# A nanobody against a putative reverse transcriptase-like protein

The starting design is a nanobody that sits across helices and a strand of its target, a putative reverse transcriptase-like protein from a viral metagenome. All structures and binding changes here come from a model's assessment of each variant's interface, so they are computed rather than measured.

Target sequence: MIIYVDSSLREACYVPSGQEPTITPYPEPVTVNVGEYKAVILALEWAENRQLEEVEFLTDSQLVINQVSGKWQCKKAHLLPYRDKVRDILLRVSFIPNYTWSLDWIERGRNLAGKVLE

Starting nanobody: QVQLQESGGGLVQAGGSLRLSCAASGQTSNIFLDGWFRQAPGKEREFVALIFWDGNSTYYADSVQGRFTISRDNAETTVYLQMNSLKPEDTAVYYCAAGTRIGSPNADRYAYWGQGTQVTVSS

Computed backbone of the complex, before any changes:
């Protein structure tokens, strides 16, 4: 299953392929990067709660991808809990038999979740 | 292409220590994760330890937690596995691996693998 992920300053969106979008408003506006992290976390938790075994999560946030992988230093302290949460979920799932999850980058023009939020 | 080469395996007495090294060469810029796996005779290959590119985020299998330490030297593109308090149950071929995707270290990864190094722990 492919799950597209994006955020605005006011709401998160994830779109499982062939399914209706889920839109989750934030209680207060967030920064761009906090939004990108929150939307990824919501999608990961949704898939974990449904016990989905084969999932590819797609975000157009290079910051999320590169900070989670460690290619970029996460210098802003307020982002560290989000990065660590993403890492924790992905690692926890990796120990469940037959689970194969990935978090990958997609260009903005191809991100179906971005089109929903426009 | 990435090439991985393990070294440091051998025979050690129970309670002893070994340090494994994994040198990576080639196009390493696409690697996000480095890990160690092992395979004992008659068993499936199992996860041992993993480290993110930043060198600060690590994760271990329960069977090795507190005894093994994974570390990384980005300047030398080398990943290490320090194995302390070794037990006969740790006897296996140890493989280093590099992942090009952020995700499960198990099946469906696009990963590069070393040839393996034998670790034998005698009682």
């Amino acid at each position: 299953m492919i799950i597209y992920v994006d955020s605005s300053l006011r709401e998160a969106c994830y779109v499982p392929s062939g399914q209706e979008p889920t839109i989750t408003p934030y209680p207060e506006p967030v920064t761009v990067n906090v939004g990108e992290y929150k939307a990824v976390i919501l999608a990961l938790e949704w898939a974990e709660n449904r016990q989905l075994e084969e999932v590819e999560f797609l975000t157009d946030s290079q910051l999320v991808i590169n900070q989670v992988s460690g290619k970029w230093q996460c210098k802003k302290a307020h982002l560290l809990p989000y990065r660590d949460k993403v890492r924790d979920i992905l690692l926890r799932v990796s120990f469940i038999p037959n689970y194969t999850w990935s978090l990958d980058w997609i260009e903005r023009g191809r991100n179906l979740a971005g089109k929903v939020l426009e | 292409q990435v090439q991985l080469q393990e070294s440091g395996g051998g025979l050690v007495q129970a309670g002893g220590s070994l340090r494994l090294s994994c040198a990576a060469s080639g196009q390493t810029s696409n690697i996000f994760l480095d890990g160690w796996f092992r395979q004992a005779p008659g068993k499936e290959r199992e996860f041992v330890a993993l480290i993110f590119w930043d060198g600060n985020s690590t994760y271990y299998a329960d069977s090795v937690q507190g005894r093994f330490t994974i570390s990384r030297d980005n300047a030398e593109t080398t990943v290490y596995l320090q194995m302390n308090s070794l037990k006969p149950e740790d006897t296996a071929v140890y493989y280093c691996a590099a992942g090009t995707r952020i995700g499960s270290p198990n099946a469906d990864r696009y990963a590069y693998w070393g040839q393996g190094t034998q670790v034998t722990v005698s009682s």

Residues are numbered sequentially along each chain, without an antibody numbering scheme. The binder's first binding loop, CDR1, meets the target around K71. CDR2 covers a helical face that combines the target's basic R83 and R87 with its hydrophobic L91, while binder framework residue F47 rests against target F95. CDR3 pairs backbone to backbone with the target strand at W101 and L103.

Each trial mutates the baseline, the best design so far, and is judged against it.

## The K71 loop and the helical face

Trial 1 makes N30I, after which predicted binding is reduced. In CDR1, N30 only grazes target K71, and the variant cannot be placed reliably on the target. So faint a contact does not explain the loss. The baseline keeps N30.

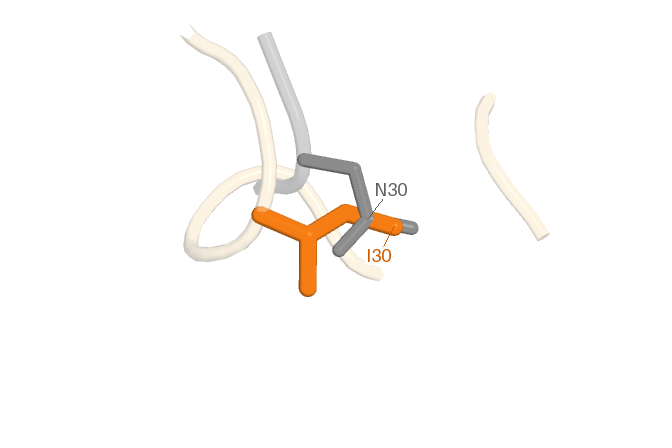
N30I is shown with the old side chain gray and the new one orange; target residues are blue in close-ups, but none is near enough to appear here. In every panel, a dashed line is a polar contact in that particular model; a bond that most other predictions lack is treated as absent in the text.

In trial 2, the modelled grip of the I31E+F32G+F52V variant loosens. In the baseline's CDR1, the I31 backbone hydrogen-bonds to target K71, and F32 lies against target I65, S69 and K71. In CDR2, F52 covers target V68, S69, R87 and L91. Removing both rings plausibly leaves gaps, but the variant has no dependable pose and the blame cannot be divided. All three mutations are dropped.

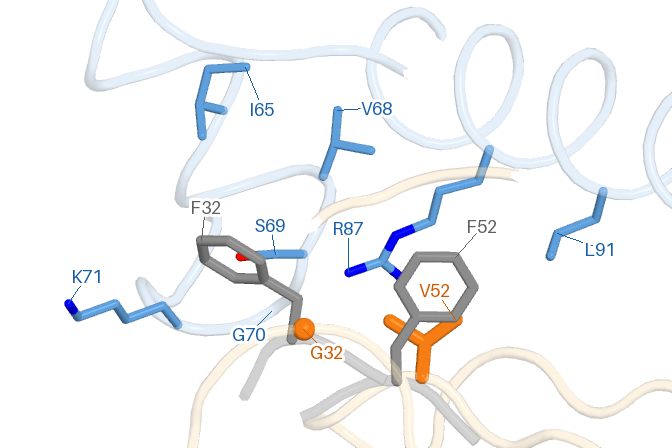
F52V and F32G are shown with target I65, V68, S69, K71, R87 and L91.

Trial 3, Y59F, seems to hurt predicted binding. In CDR2, Y59 leans on target L91 and F95. Phenylalanine keeps the ring and lacks only the hydroxyl, which suggests a role for that polar group, although the variant's placement is too uncertain to confirm one. Tyrosine stays.

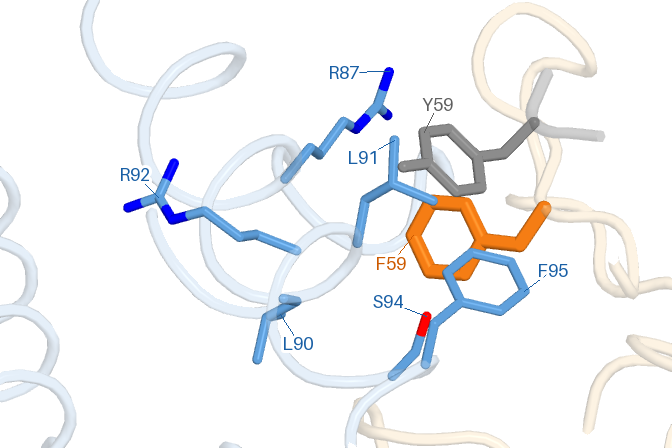
Y59F is shown among target R87, L90, L91 and F95.

In trial 4, F52E is predicted to render the binder far less sticky. The binder's F52 ring spans target V68, S69, R87 and L91, and no trustworthy pose emerges with glutamate. An acid might seem a natural partner for target R87, but the likely cost of burying charge beside valine and leucine appears to dominate. The mutation is discarded.

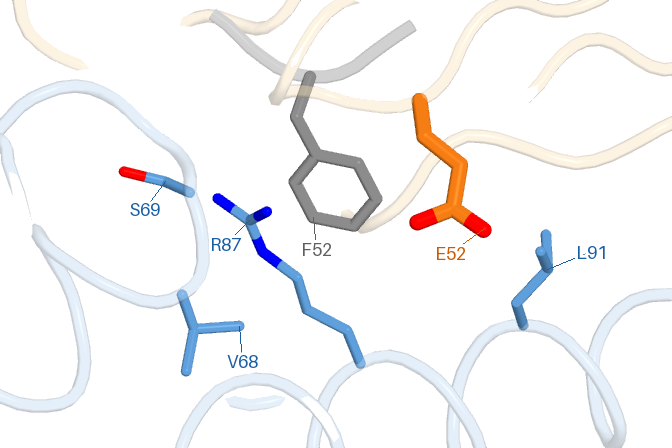
F52E is shown with target V68, S69, R87 and L91.

## The strand edge and the basic patch

Trial 5, S29D+N30Y+R101N, is expected to make the nanobody bind worse. In CDR1, the S29 backbone hydrogen-bonds to target K71, which N30 brushes. In CDR3, R101 forms salt bridges with target E56 and D104 and a hydrogen bond with target S102. Short, neutral asparagine cannot replace that charge pairing, which is one possible cause, though the new contacts are unresolved. The baseline stands.

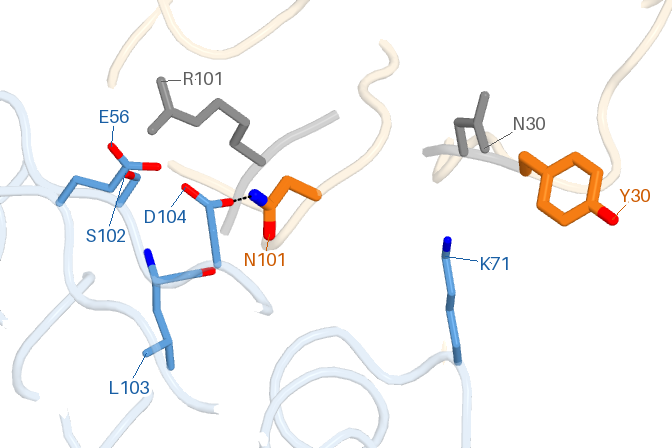
R101N and N30Y are shown with target E56, K71, S102 and D104.

For trial 6, F52I+Y59W+I102V, the prediction is weaker binding than the baseline. The binder's I102, in CDR3, nestles against target I65, V68 and S69, and valine shortens its reach. The other mutations reshape the CDR2 side chains that meet target L91. All remain hydrophobic, so shape may matter as well as greasiness, but there is no reliable pose to check. None is kept.

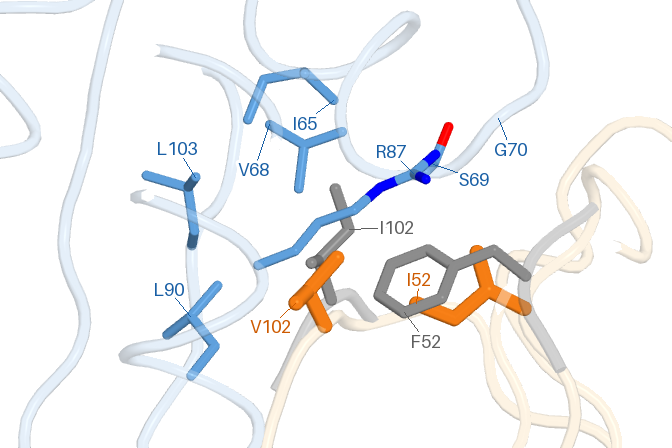
I102V and F52I are shown with target I65, V68, S69, R87 and L103.

Following D54T in trial 7, predicted binding is essentially unaltered. In CDR2, D54 touches target G70 and forms salt bridges with target R83 and R87, whereas threonine merely skims R87. CDR1 also loses contacts with target K71, while CDR3 gains packing against target T100, W101 and L103. These shifts may offset one another, so even a convincing salt bridge can be dispensable. The baseline retains D54.

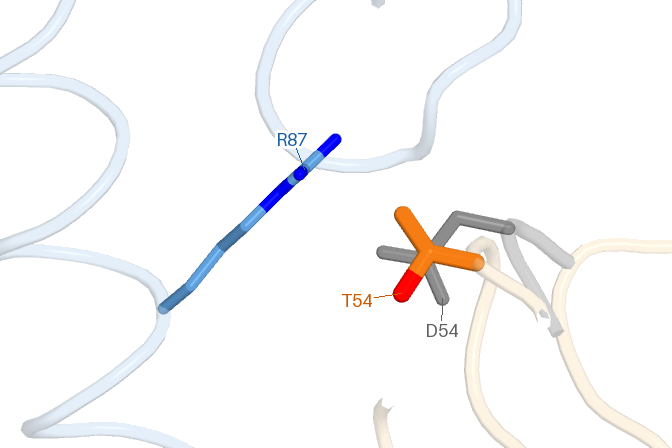
D54T is shown beside target R87, with the old binder laid onto the new pose.

In trial 8, the computed grip of D54N+Y59A+S104A slackens. The mutations remove the binder's charge facing target R83 and R87, its ring over target L91 and F95, and a CDR3 hydroxyl that bonds to the backbone of target Y99. No firm pose results. Since trial 7 tolerates losing that charge, the other two mutations are likelier culprits. The set is dropped.

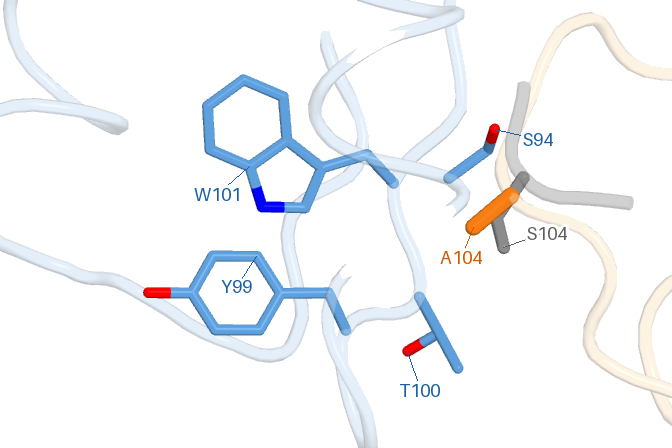
S104A is shown with target S94, Y99, T100 and W101.

Trial 9, F52R+R101T+S104L, appears to harm modelled binding. Arginine at binder position 52 would bring positive charge near target R87, threonine cannot form salt bridges with target E56 and D104, and leucine offers no hydroxyl to the backbone of target Y99. Any of these could contribute, and the variant's placement is uncertain. The starting design remains the baseline.

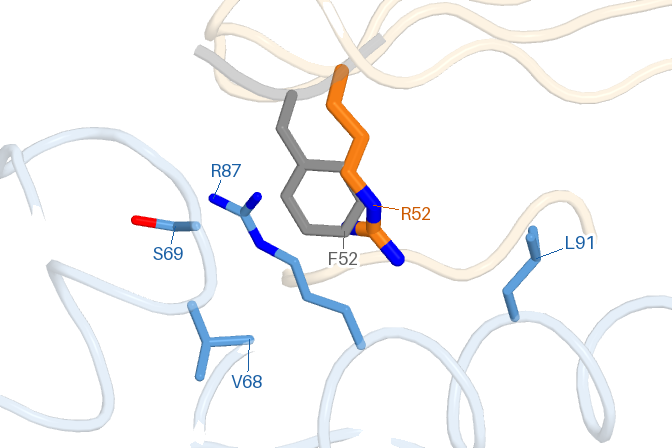
F52R is shown with target V68, S69, R87 and L91.

## CDR3 between helix and strand

In trial 10, N56D+S104T+P105M renders the binder stickier in the prediction. In CDR2, N56 has no lasting partner, but D56 forms a salt bridge with target R83. In CDR3, T104 keeps serine's contact with target S94 and its backbone pairing with target W101. Its side-chain hydrogen bond moves from the backbone of target Y99 to that of W101, and it adds packing against target V93, T100 and W101.

Where the binder's P105 rests on target S94, M105 reaches target L90 and L91 and makes a backbone hydrogen bond to S94. Charge pairing and fuller hydrophobic coverage could both help, and this trial cannot separate them. All three mutations enter the baseline.

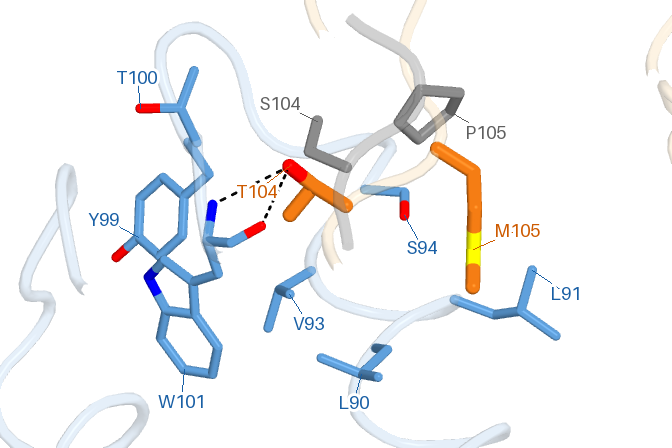
S104T and P105M are shown with target L90, L91, V93, S94, T100 and W101.

Trial 11, G103D, is predicted to make the nanobody bind worse. This CDR3 glycine lightly contacts target L90, S94 and W101 through L103, while aspartate brushes only S94, W101 and S102. Despite some new CDR3 packing, the binder loses its CDR1 hydrogen bonds to target K71 and the contact of W53 with target G70. A charged side chain in this narrow space may nudge the whole binder. Glycine stays.

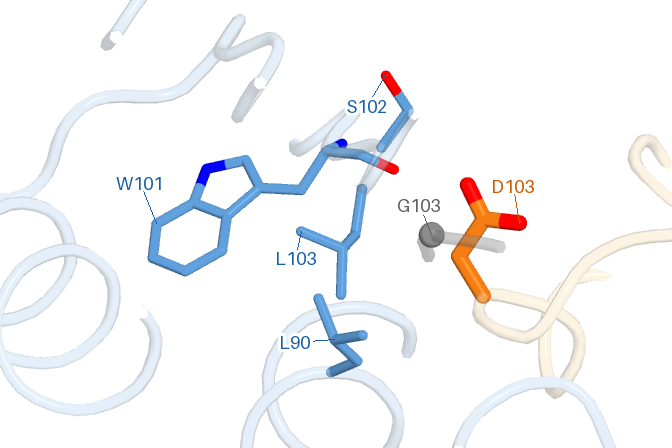
G103D is shown with target L90, W101, S102 and L103.

For trial 12, I102L, computed binding improves on the baseline. Like isoleucine, this CDR3 leucine fits against target I65, V68, S69 and L103 and pairs with the L103 backbone. Elsewhere, binder S57 gains packing against target R87. The unchanged local partners explain little, though moving the side chain's branch outward may improve the fit. L102 is carried forward.

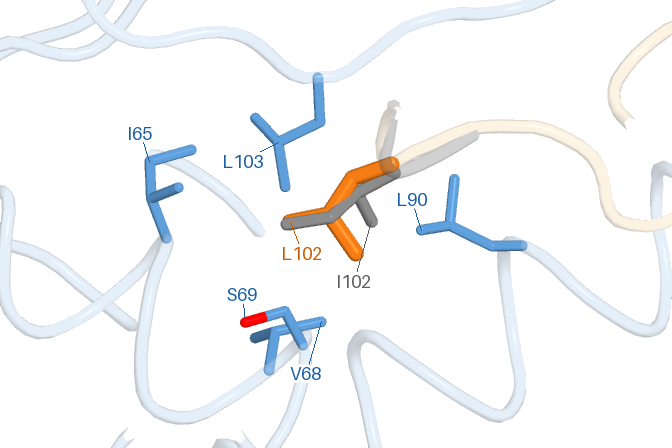
I102L is shown with target I65, V68, S69, L90 and L103.

## Around target G70 and K71

Following F52E+W53E+N106Q in trial 13, predicted binding is greatly reduced. In this baseline, CDR2's F52 meets target S69 and R87, W53 lies over target G70 and K71, and CDR3's N106 bonds to the backbone of target Y99. The variant finds no credible pose. F52E alone causes a large loss in trial 4 and may suffice here, without clearing the other mutations. All are discarded.

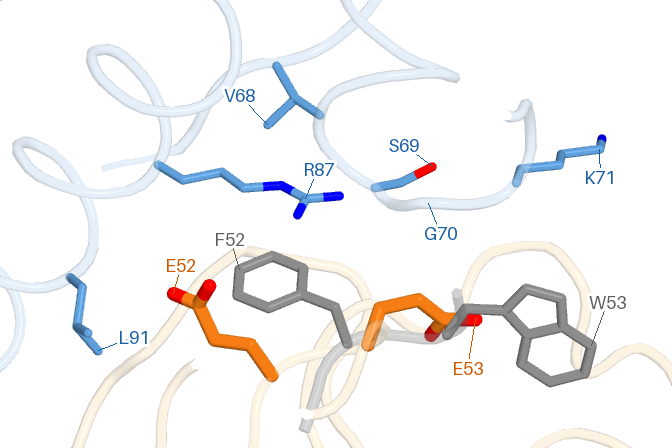
F52E and W53E are shown with target S69, G70, K71, R87 and L91.

In trial 14, the modelled grip of F32I+D34T+W53R tightens. In CDR1, I32 takes over phenylalanine's contacts with target S69 and K71, and position 34 has no persistent target partner before or after. In CDR2, R53 covers target G70 and K71 as tryptophan does. Binder D56 gains packing against target R83, while binder S29 and I31 lose their backbone bonds to target K71. These contacts do not clearly explain the gain. The three mutations join the baseline together.

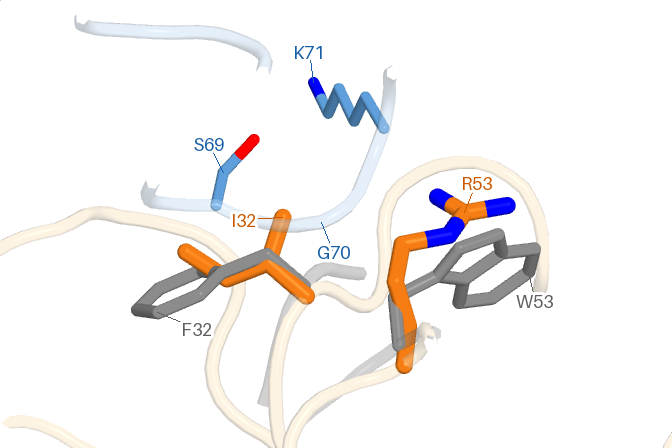
W53R and F32I are shown with target S69, G70 and K71.

## The L91 helix and the neighbouring strand

Trial 15, M105P, seems to hurt binding in the model. The restored CDR3 proline touches target L91 and S94 but lacks methionine's backbone hydrogen bond to S94, and binder T104 loses its packing against target T100. Proline has no amide hydrogen and restricts the backbone, either of which could explain the loss. This reversal isolates one mutation from trial 10 and supports M105, which stays.

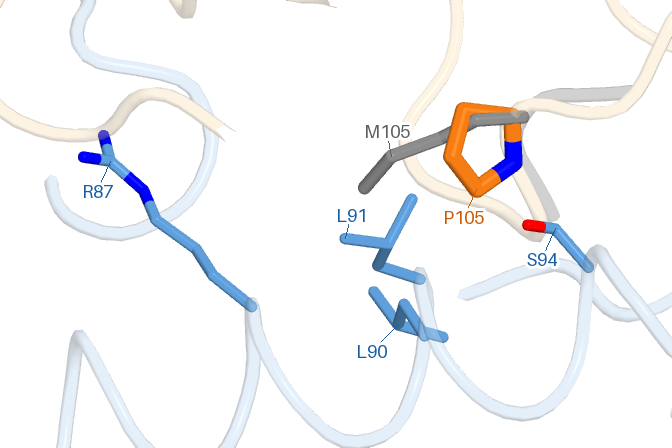
M105P is shown with target R87, L90, L91 and S94.

In trial 16, D56P+Y59R+R109K is predicted to leave the binder less sticky. In CDR2, proline gives up the packing and salt bridge of D56 with target R83. Binder R59 still touches target L91 and turns tyrosine's current hydrogen bond with target D88 into a salt bridge. In CDR3, K109 keeps arginine's contact with target T100 and adds a bond to the backbone of target W101. Losing the acid or the ring, or stiffening CDR2, may outweigh these gains. None is adopted.

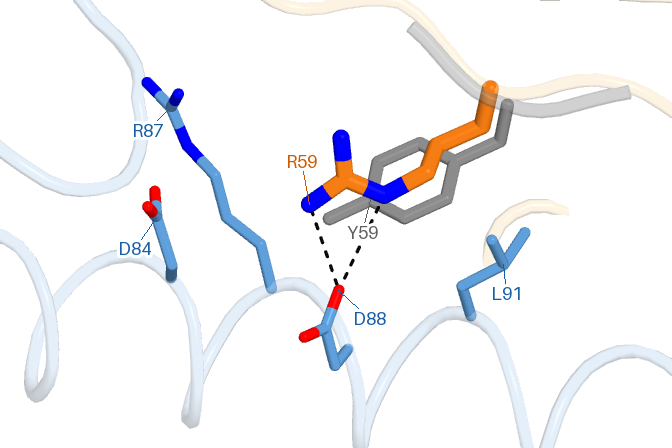
Y59R is shown with target D84, R87, D88 and L91.

Trial 17, S57T, is expected to make the nanobody bind better. At this CDR2 position, serine and threonine both lie against target R87 and hydrogen-bond to it, so the contacts do not account for the difference. Threonine's extra methyl may steady the hydroxyl or fill a little space. T57 enters the baseline.

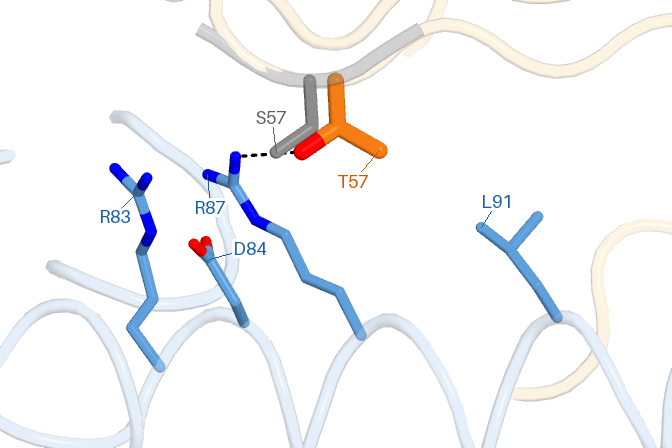
S57T is shown with target R83, D84, R87 and L91.

For trial 18, R109G, predicted binding is about unchanged from the baseline. In CDR3, R109 leans on target T100, whereas glycine makes no sustained contact. Binder N106 meanwhile gains a hydrogen bond to the backbone of target S94. Either that bond compensates or the arginine contributes little, and the baseline keeps R109.

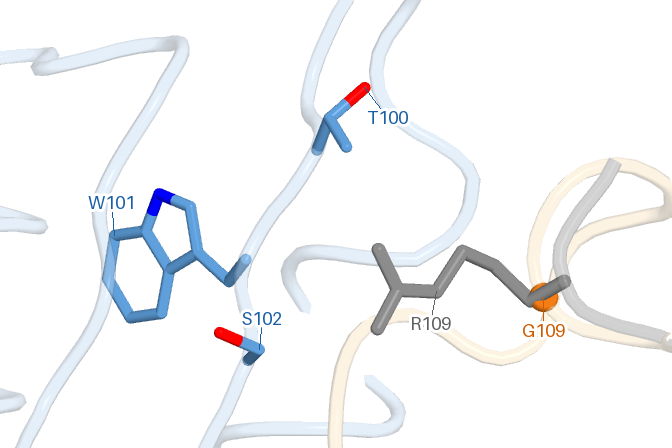
R109G is shown with target T100, W101 and S102.

## The whole interface

The best design overall comes from trial 17 and carries F32I+D34T+W53R+N56D+S57T+I102L+S104T+P105M. It is predicted to bind far better than the starting design, and its interface is modelled with confidence.

Final nanobody: QVQLQESGGGLVQAGGSLRLSCAASGQTSNIILTGWFRQAPGKEREFVALIFRDGDTTYYADSVQGRFTISRDNAETTVYLQMNSLKPEDTAVYYCAAGTRLGTMNADRYAYWGQGTQVTVSS

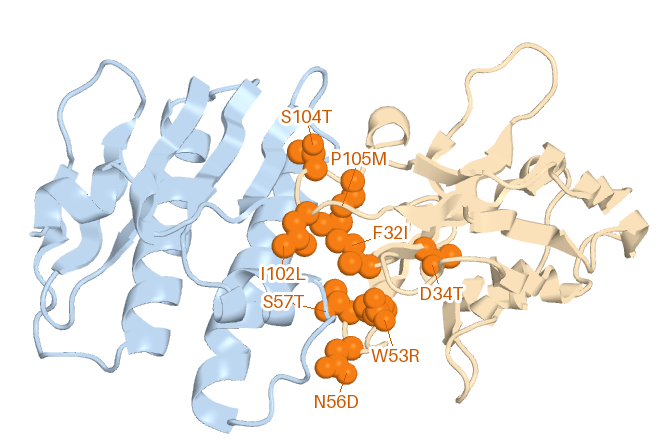
The final complex is shown with the target pale blue, the binder pale orange and side chains that differ from the start as orange spheres.

The predictions favor a CDR3 that pairs with the target strand at W101 and L103 while filling the space beside the helices. On the binder, that means leucine at 102, glycine at 103 and methionine at 105, each supported by a single mutation. Threonine at 104 supplies both a hydroxyl and packing, though it is never tested alone.

In CDR2, they favor phenylalanine at 52 and tyrosine at 59 over the helical face, with threonine at 57 against target R87. An acid at binder position 56 facing target R83, and arginine at binder position 101 facing target D104, look useful on the weaker evidence of combined mutations. Isoleucine at 32 and arginine at 53 let the binder cover the target's K71 loop without aromatic rings there. The binder's charges at 54 and 109 each appear dispensable.

Above all, the predictions argue against glutamate at binder position 52. They also disfavor aspartate at 103, proline at 105, isoleucine at 30 and loss of the tyrosine hydroxyl at 59. The preferred binder keeps its hydrophobic contacts closely fitted, its CDR3 backbone free to hydrogen-bond, and its charges clear of the target's greasy patches.